# Interface variants of a minibinder against a phosphomevalonate dehydratase small subunit-like protein

The starting design is a 93-residue minibinder that sits with its third and fourth helices against a bacterial phosphomevalonate dehydratase small subunit-like domain-containing protein. The target sequence used here may be a single domain of that protein. All structures and binding effects described below come from computation, not from experiment.

Target sequence: MEYEEKRYRCRSIVKGSGEGEAIVSREAMCFYLCDPETGTVIEKNHPLQGRSIAGKVLVLQSGKGSSVVQVDGFYQLSVKETLPAAIVVRETEPVLVSSAVVVGEPMVDRVEADPFEIIRDGDWVRVDGEAQEILVRRPRV

Starting design: SSEHKEEIKKLLHEAIAAAKNPGTSKKELFAKIAAVKKKFGKYYPNSTVFKVYDALTDYFIEAANDDDVYDDVKAMLLEEVIQVEQDMLEFLQ

The predicted pose of the binder on its target:
């Protein structure tokens, strides 16, 4: 079984680490529109609708919605233990940052290459906030 | 109902003005935030807007005092503190 692994520098926004299967959202996400019992995206017409983010590494374009809605969404997911293991965000904005900080959700931005080009849905990703680095692993084909 | 709402609105306007003024010391800003938490929390402790404000400002105060937190992150947190204070004003209308 052959794998390719690559490491990329990033900036740690919220300290911590996490690893898991990557789930990629090319559109903005509102975490209030996830089912906190399962981590399933329930937002109508969202590309990830029907899929769970729980325990995965979420590769995300940005957050959206109001601060009150996003913080409440993150909080509910935190209480039910269905948050992603970590978040890799392409476009950092105040609402998402504030929400992740409040619940202590590991988050990085400014990956040295475009995360949508280097991470595919289903890749194994490890986010290491201390080292300010991500590791991307997939089977060599 | 009207008297305490007007007092809270005044505290909110003061906290927003302090946050937008670059000359405001951390000590003054944190005191304005504490005054809002105390008065708003007395009358509306279970409101979603207060619960968010309480949690967000605890983390902001910690982050503002942490030299390891990036300046743009500190600025984003403060921007959201201001936005939630504006949401609290809307709640009181």
């Amino acid at each position: 079984m052959e794998y390719e692994e690559k490491r990329y520098r990033c900036r740690s926004i919220v300290k911590g680490s996490g690893e898991g299967e990557a789930i990629v959202s090319r559109e903005a996400m509102c975490f209030y529109l996830c089912d906190p019992e399962t981590g399933t995206v329930i937002e109508k017409n969202h590309p990830l609708q029907g899929r769970s983010i729980a325990g995965k590494v979420l590769v995300l374009q940005s957050g959206k919605g109001s601060s009150v809605v996003q913080v409440d969404g993150f909080y509910q997911l935190s209480v039910k233990e269905t948050l992603p293991a970590a978040i890799v965000v392409r476009e950092t904005e105040p609402v998402l940052v504030s929400s992740a900080v409040v619940v202590g959700e590991p988050m990085v931005d400014r990956v040295e290459a475009d995360p949508f080009e280097i991470i595919r849905d289903g890749d194994w990703v490890r986010v290491d906030g201390e080292a300010q680095e991500i590791l991307v692993r997939r089977p060599r084909v | 109902s009207s008297e305490h709402k007007e007092e809270i609105k005044k505290l909110l306007h003061e906290a927003i003005a302090a946050a937008k003024n670059p000359g405001t010391s951390k000590k003054e800003l944190f005191a304005k935030i504490a005054a809002v938490k105390k008065k708003f929390g007395k009358y509306y402790p279970n409101s979603t807007v207060f619960k968010v404000y309480d949690a967000l400002t605890d983390y902001f105060i910690e982050a503002a005092n942490d030299d390891d937190v990036y300046d743009d992150v500190k600025a984003m947190l403060l921007e959201e503190v201001i936005q939630v204070e504006q949401d609290m004003l809307e709640f009181l209308q």

On binder helix 3, V52, A55, L56 and Y59 rest against target V71, V102, S98 and V101, respectively. Binder Y70, in the connecting loop, and D72, early in helix 4, meet a polar patch formed by target R11, R110 and Q132. Further along helix 4, V73 touches target I13, while M76, L77, E79 and E80 cover the target stretch from T92 to V101. Each round changes the working design, meaning the best variant so far, and is compared with it.

## The arginine patch and the neighbouring helix face

Round 1 makes the change D72N, at a binder aspartate that forms salt bridges with target R11 and R110. Predicted affinity decreases sharply, and the variant cannot be placed on the target with confidence. Asparagine is close to aspartate in size but is neutral, which suggests that the negative charge is what matters beside these arginines. The starting design remains the working design.

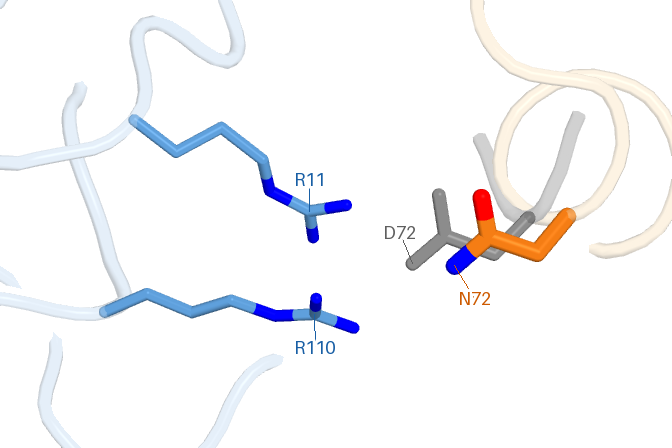
D72N laid onto the earlier design's pose, with the old side chain in gray, the new one in orange and target R11 and R110 in blue. These views use one predicted model apiece and draw its polar contacts as dashes; the description keeps to bonds found in a majority of the models.

Round 2 combines M76F and L77S on helix 4. Binder M76 lies against target T92, E93, P94 and V97, and L77 against target S98 and V101. The pair is predicted to destabilize the complex severely and is not kept. No reliable binding geometry emerges. A rigid ring may fit poorly in place of the flexible methionine, and serine gives up nonpolar surface, but the two effects cannot be separated here.

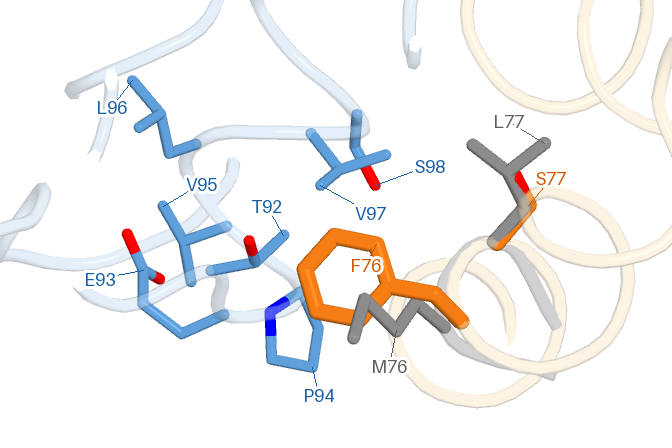
M76F and L77S laid onto the earlier design's pose, beside target residues T92 through S98.

Round 3 tests Y70Q in the binder loop, where the tyrosine leans on target R11 and hydrogen-bonds to target Q132. The modelled interaction gets weaker, so Y70 stays. The glutamine forms hydrogen bonds to target R11 and R110 instead. These apparently do not make up for the Q132 bond and the aromatic ring, whose flat face is generally a good partner for arginine.

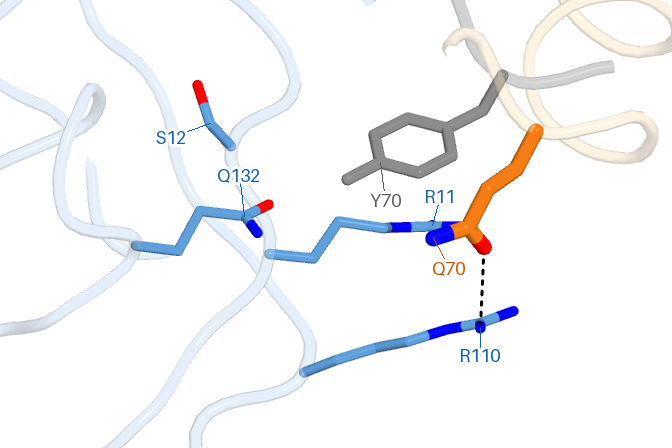
Y70Q with target R11, S12, R110 and Q132.

Round 4 pairs L56A with Y70H. Binder L56 touches target S98 from helix 3, and Y70 has its contacts with target R11 and Q132. Together the changes are predicted to be very harmful, and both are set aside. The variant has no dependable placement from which to read contacts. Both new side chains are smaller than the old ones, so lost packing is plausible at either site.

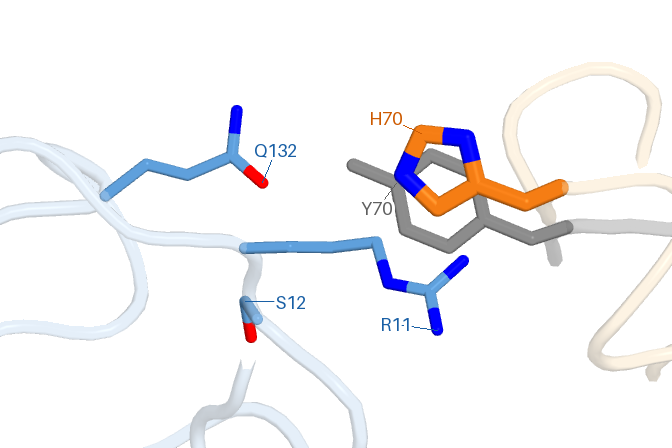
Y70H with target R11, S12 and Q132.

In round 5, D72E replaces the aspartate that pairs with target R11 and R110. Predicted affinity decreases, and the aspartate is retained. Glutamate still forms salt bridges with both arginines, so the contacts alone do not explain the loss. Its extra methylene may impose a less favorable geometry, or add flexibility that must be given up on binding.

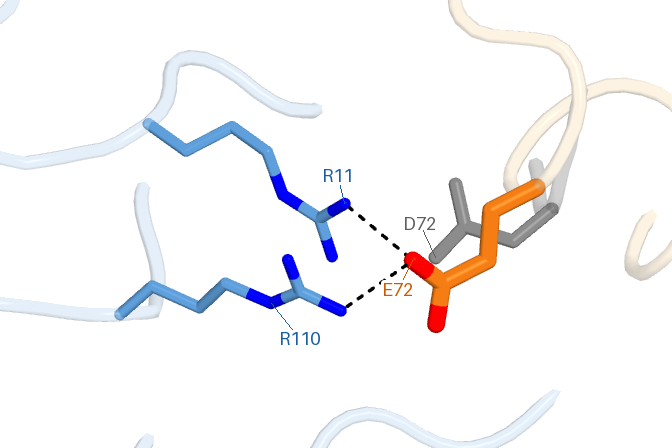
D72E with target R11 and R110.

Round 6 makes the change D72W at the same salt-bridging position. The modelled interaction gets much weaker, and the working design is unchanged. The position of the binder on the target becomes uncertain. Tryptophan is bulky and uncharged, and its result, taken with those of asparagine and glutamate, suggests that the arginine pair needs a negative charge first and a short side chain second.

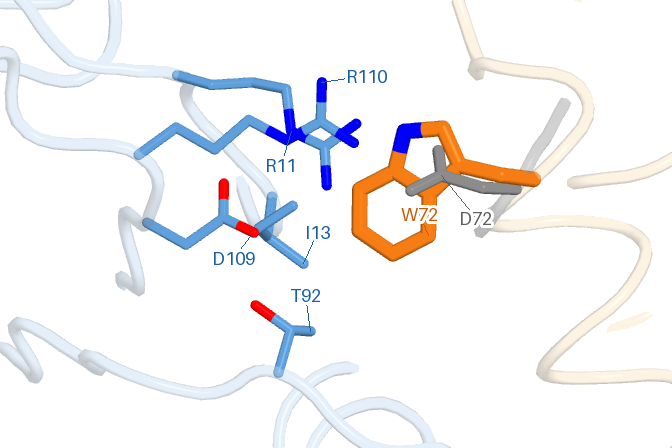
D72W laid onto the earlier design's pose, with target R11, I13, T92, D109 and R110.

## The surface around target P94

Round 7 introduces L77G and E80K together. Binder L77 contacts target S98 and V101, while E80 hydrogen-bonds to target S67 and lies along P94, V95 and S98. Predicted affinity falls steeply, and neither change is carried forward. The model gives no trustworthy arrangement of the complex. Glycine removes a side chain and tends to loosen helices, and lysine reverses a charge and cannot accept a hydrogen bond through its side chain, so either could be responsible.

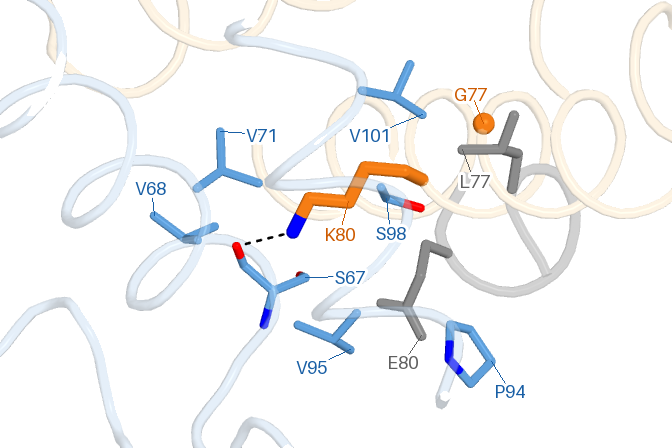
E80K and L77G with target S67, V68, V71, P94, V95, S98 and V101.

Round 8 tests E79K, at a binder glutamate that rests against target P94. The change is predicted to be harmless but brings no gain, so E79 stays. The lysine only grazes P94. Because this glutamate has no salt bridge to the target to lose, its charge probably matters much less than that of binder D72.

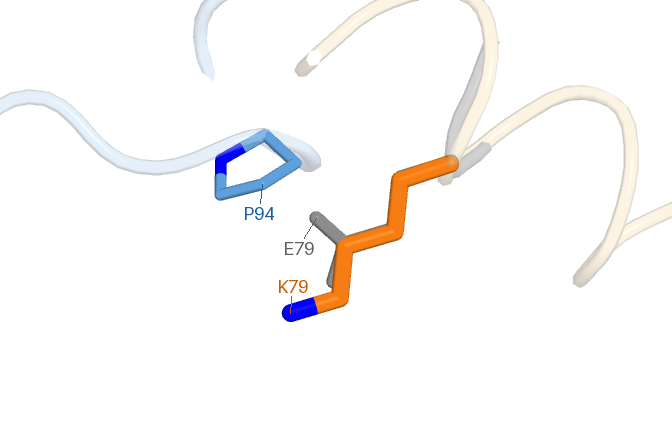
E79K with target P94.

## Helix 3 opposite target V102

Round 9 makes the change A55M on helix 3, where the alanine touches target V102. The modelled interaction gets stronger, and this variant becomes the working design. Methionine keeps the V102 contact and also reaches target Y75. Elsewhere, binder V84 comes into contact with target V68. The likely explanation is that a long nonpolar side chain covers hydrophobic surface that a methyl group cannot reach.

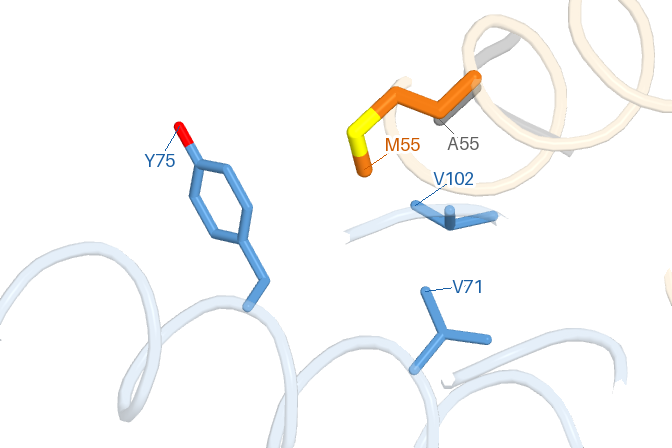
A55M with target V71, Y75 and V102.

In round 10, M55N replaces the methionine now lying against target Y75 and V102. This is predicted to destabilize the complex, and M55 is kept. Asparagine loses Y75 and makes only marginal contact with V102, and binder V84 no longer meets target V68. With both alanine and the short, polar asparagine ranking below methionine, the site appears to reward reach combined with nonpolar character.

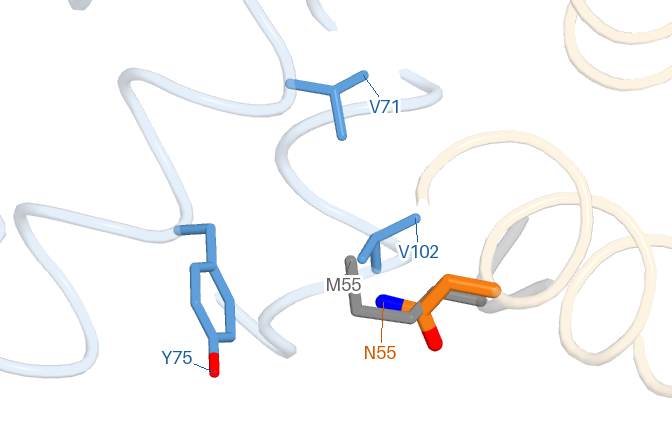
M55N with target V71, Y75 and V102.

## The middle of helix 4

Round 11 tests M76V, at the binder methionine that spans target T92, E93, P94 and V97. The change is predicted to be very harmful and is dropped. No well-defined complex is obtained. Valine is shorter than methionine and branches next to the backbone, so it probably cannot extend across this surface, and it is also less favorable in a helix.

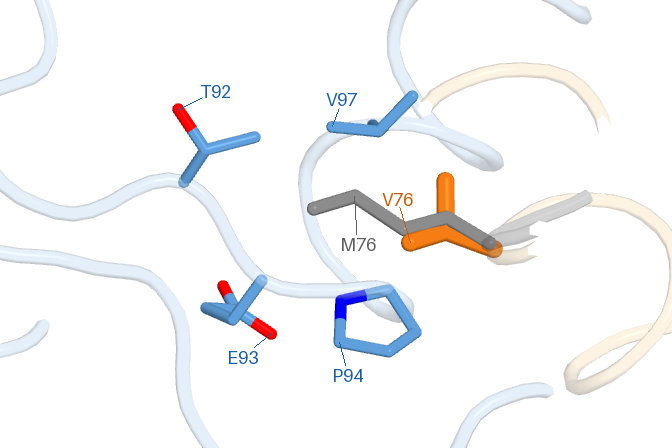
M76V with target T92, E93, P94 and V97.

Round 12 applies M76I to the same methionine, with the same target neighbours. Predicted affinity decreases, though less than with valine, and M76 again stays. Isoleucine holds on to target P94 and V97 but not T92 or E93. Binder Y59 also loses a contact with target V102, and binder E79 loses target P94. The order of methionine, isoleucine and valine fits a site that needs a long, unbranched side chain to reach the target loop.

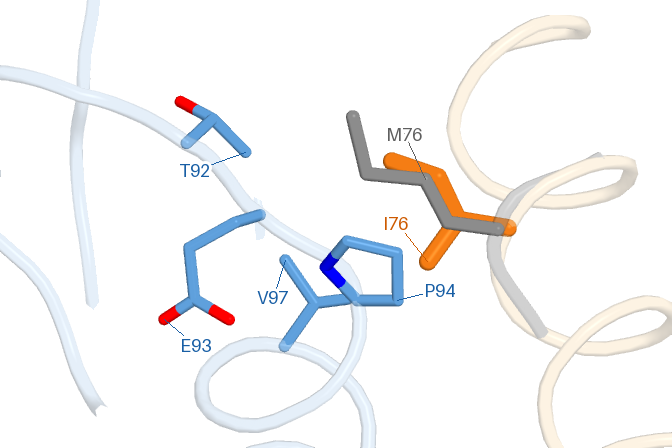
M76I with target T92, E93, P94 and V97.

Round 13 makes the change L77M, where the binder leucine sits against target S98 and V101. Predicted affinity increases substantially, and M77 joins M55 in the working design. The methionine touches only V101, and binder E80 loses its contact with target P94, so the contacts do not account for the gain. One possibility is that a flexible, unbranched chain settles against the target helix with less strain than leucine does.

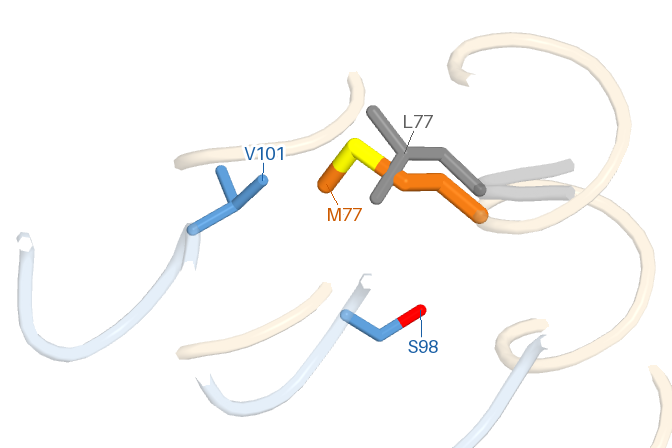
L77M with target S98 and V101.

## The surfaces from target S67 to V71 and P94 to V102

Round 14 combines Y59K on helix 3 with D87E on helix 4. In the working design, Y59 lies against target V101 and V102, and D87 against target V68. The pair is predicted to stabilize the complex, and both changes are carried forward. K59 retains only the V102 contact, while E87 still touches V68 and adds hydrogen bonds to the backbone of target S67 and V68. Elsewhere, binder L56 gains target V102, binder E80 regains target P94, and binder Q83 loses target S67. The longer reach of glutamate toward the target backbone is a plausible source of the gain, but neither change is tested alone, so the credit cannot be assigned.

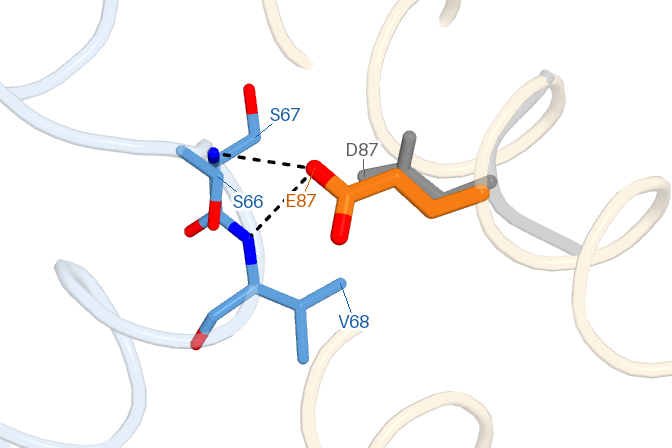
D87E with target S66, S67 and V68.

Round 15 tests E80Y. The binder glutamate hydrogen-bonds to target S67 and fits against S67, P94, V95 and S98. Predicted affinity is essentially unchanged, and E80 remains. Tyrosine bonds to the backbone of S67 and touches target V71, V95 and S98, while binder E87 exchanges its hydrogen bond to the S67 backbone for simple packing. Gains and losses seem to cancel, and a negative charge does not appear essential at position 80.

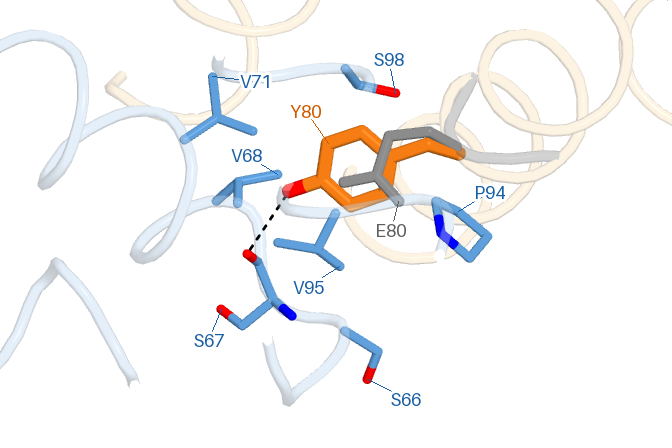
E80Y with target S66, S67, V68, V71, P94, V95 and S98.

In round 16, E79V replaces the binder glutamate next to target P94. The modelled interaction is about as strong as before, and the change is not adopted. Valine makes the same contact with P94. Acidic, basic and nonpolar residues have each ranked about level here, which suggests that this side chain contributes little to the interface.

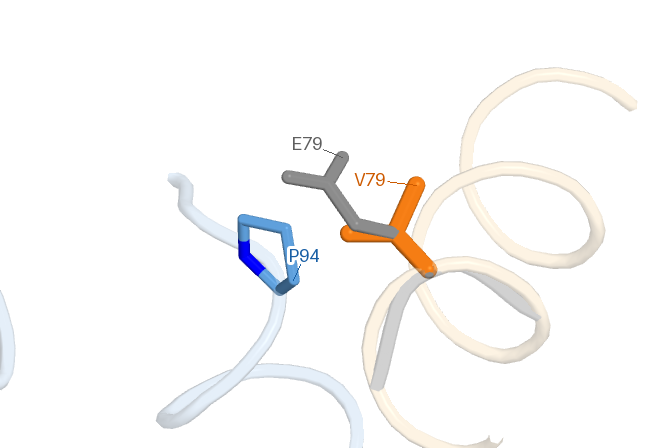
E79V with target P94.

Round 17 pairs L56I with E87D. Binder L56 touches target V102, and E87 rests on target V68 while bonding to the backbone of S67 and V68. The combination is predicted to be neutral, leaving the working design as it is. Isoleucine keeps V102 and adds target V71, aspartate touches V68 without the backbone hydrogen bonds, and binder V52 loses contact with target D72. Added packing may offset the lost bonds, or both changes may matter little, so the value of those bonds remains uncertain.

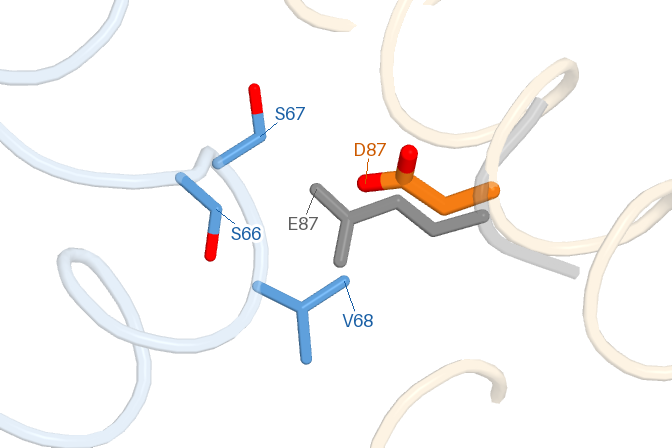
E87D with target S66, S67 and V68.

## The interface as a whole

The highest-ranked variant is the working design from round 14, which carries A55M, Y59K, L77M and D87E. Its predicted affinity is far higher than that of the starting design, and its interface is modelled with confidence.

Final design: SSEHKEEIKKLLHEAIAAAKNPGTSKKELFAKIAAVKKKFGKYYPNSTVFKVYDMLTDKFIEAANDDDVYDDVKAMMLEEVIQVEQEMLEFLQ

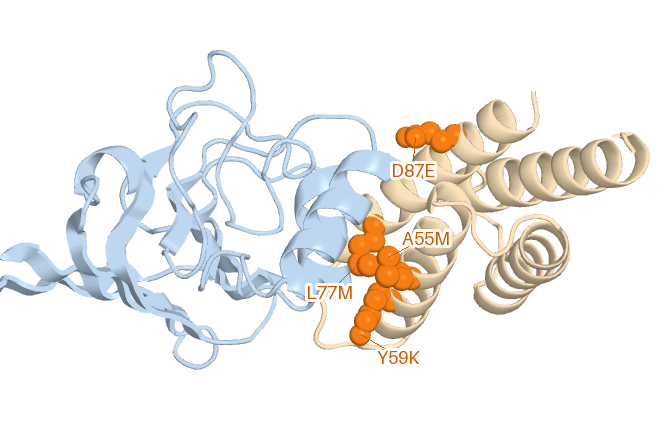
The whole final complex, with the target in pale blue, the binder in pale orange and the side chains that differ from the start as orange spheres.

At the arginine patch, the predictions favor a short, negatively charged side chain at binder position 72 to pair with target R11 and R110, together with tyrosine at 70 against target R11 and Q132. Across the largely nonpolar middle of the site they favor long, flexible hydrophobic residues: methionine at 55 for target Y75 and V102, at 76 for target T92, E93, P94 and V97, and at 77 for target V101. Lysine at 59 and glutamate at 87 are supported only as a pair. Position 80 accepts glutamate or tyrosine, both of which hydrogen-bond to target S67, and position 79 tolerates varied chemistry.

The predictions argue against neutralizing or lengthening binder D72, replacing Y70 with glutamine, placing a small or polar residue at 55, and using valine or isoleucine at 76. They also disfavor the variants that shrink position 56 to alanine or 77 to serine or glycine, although each of those carries a second change that may account for the loss.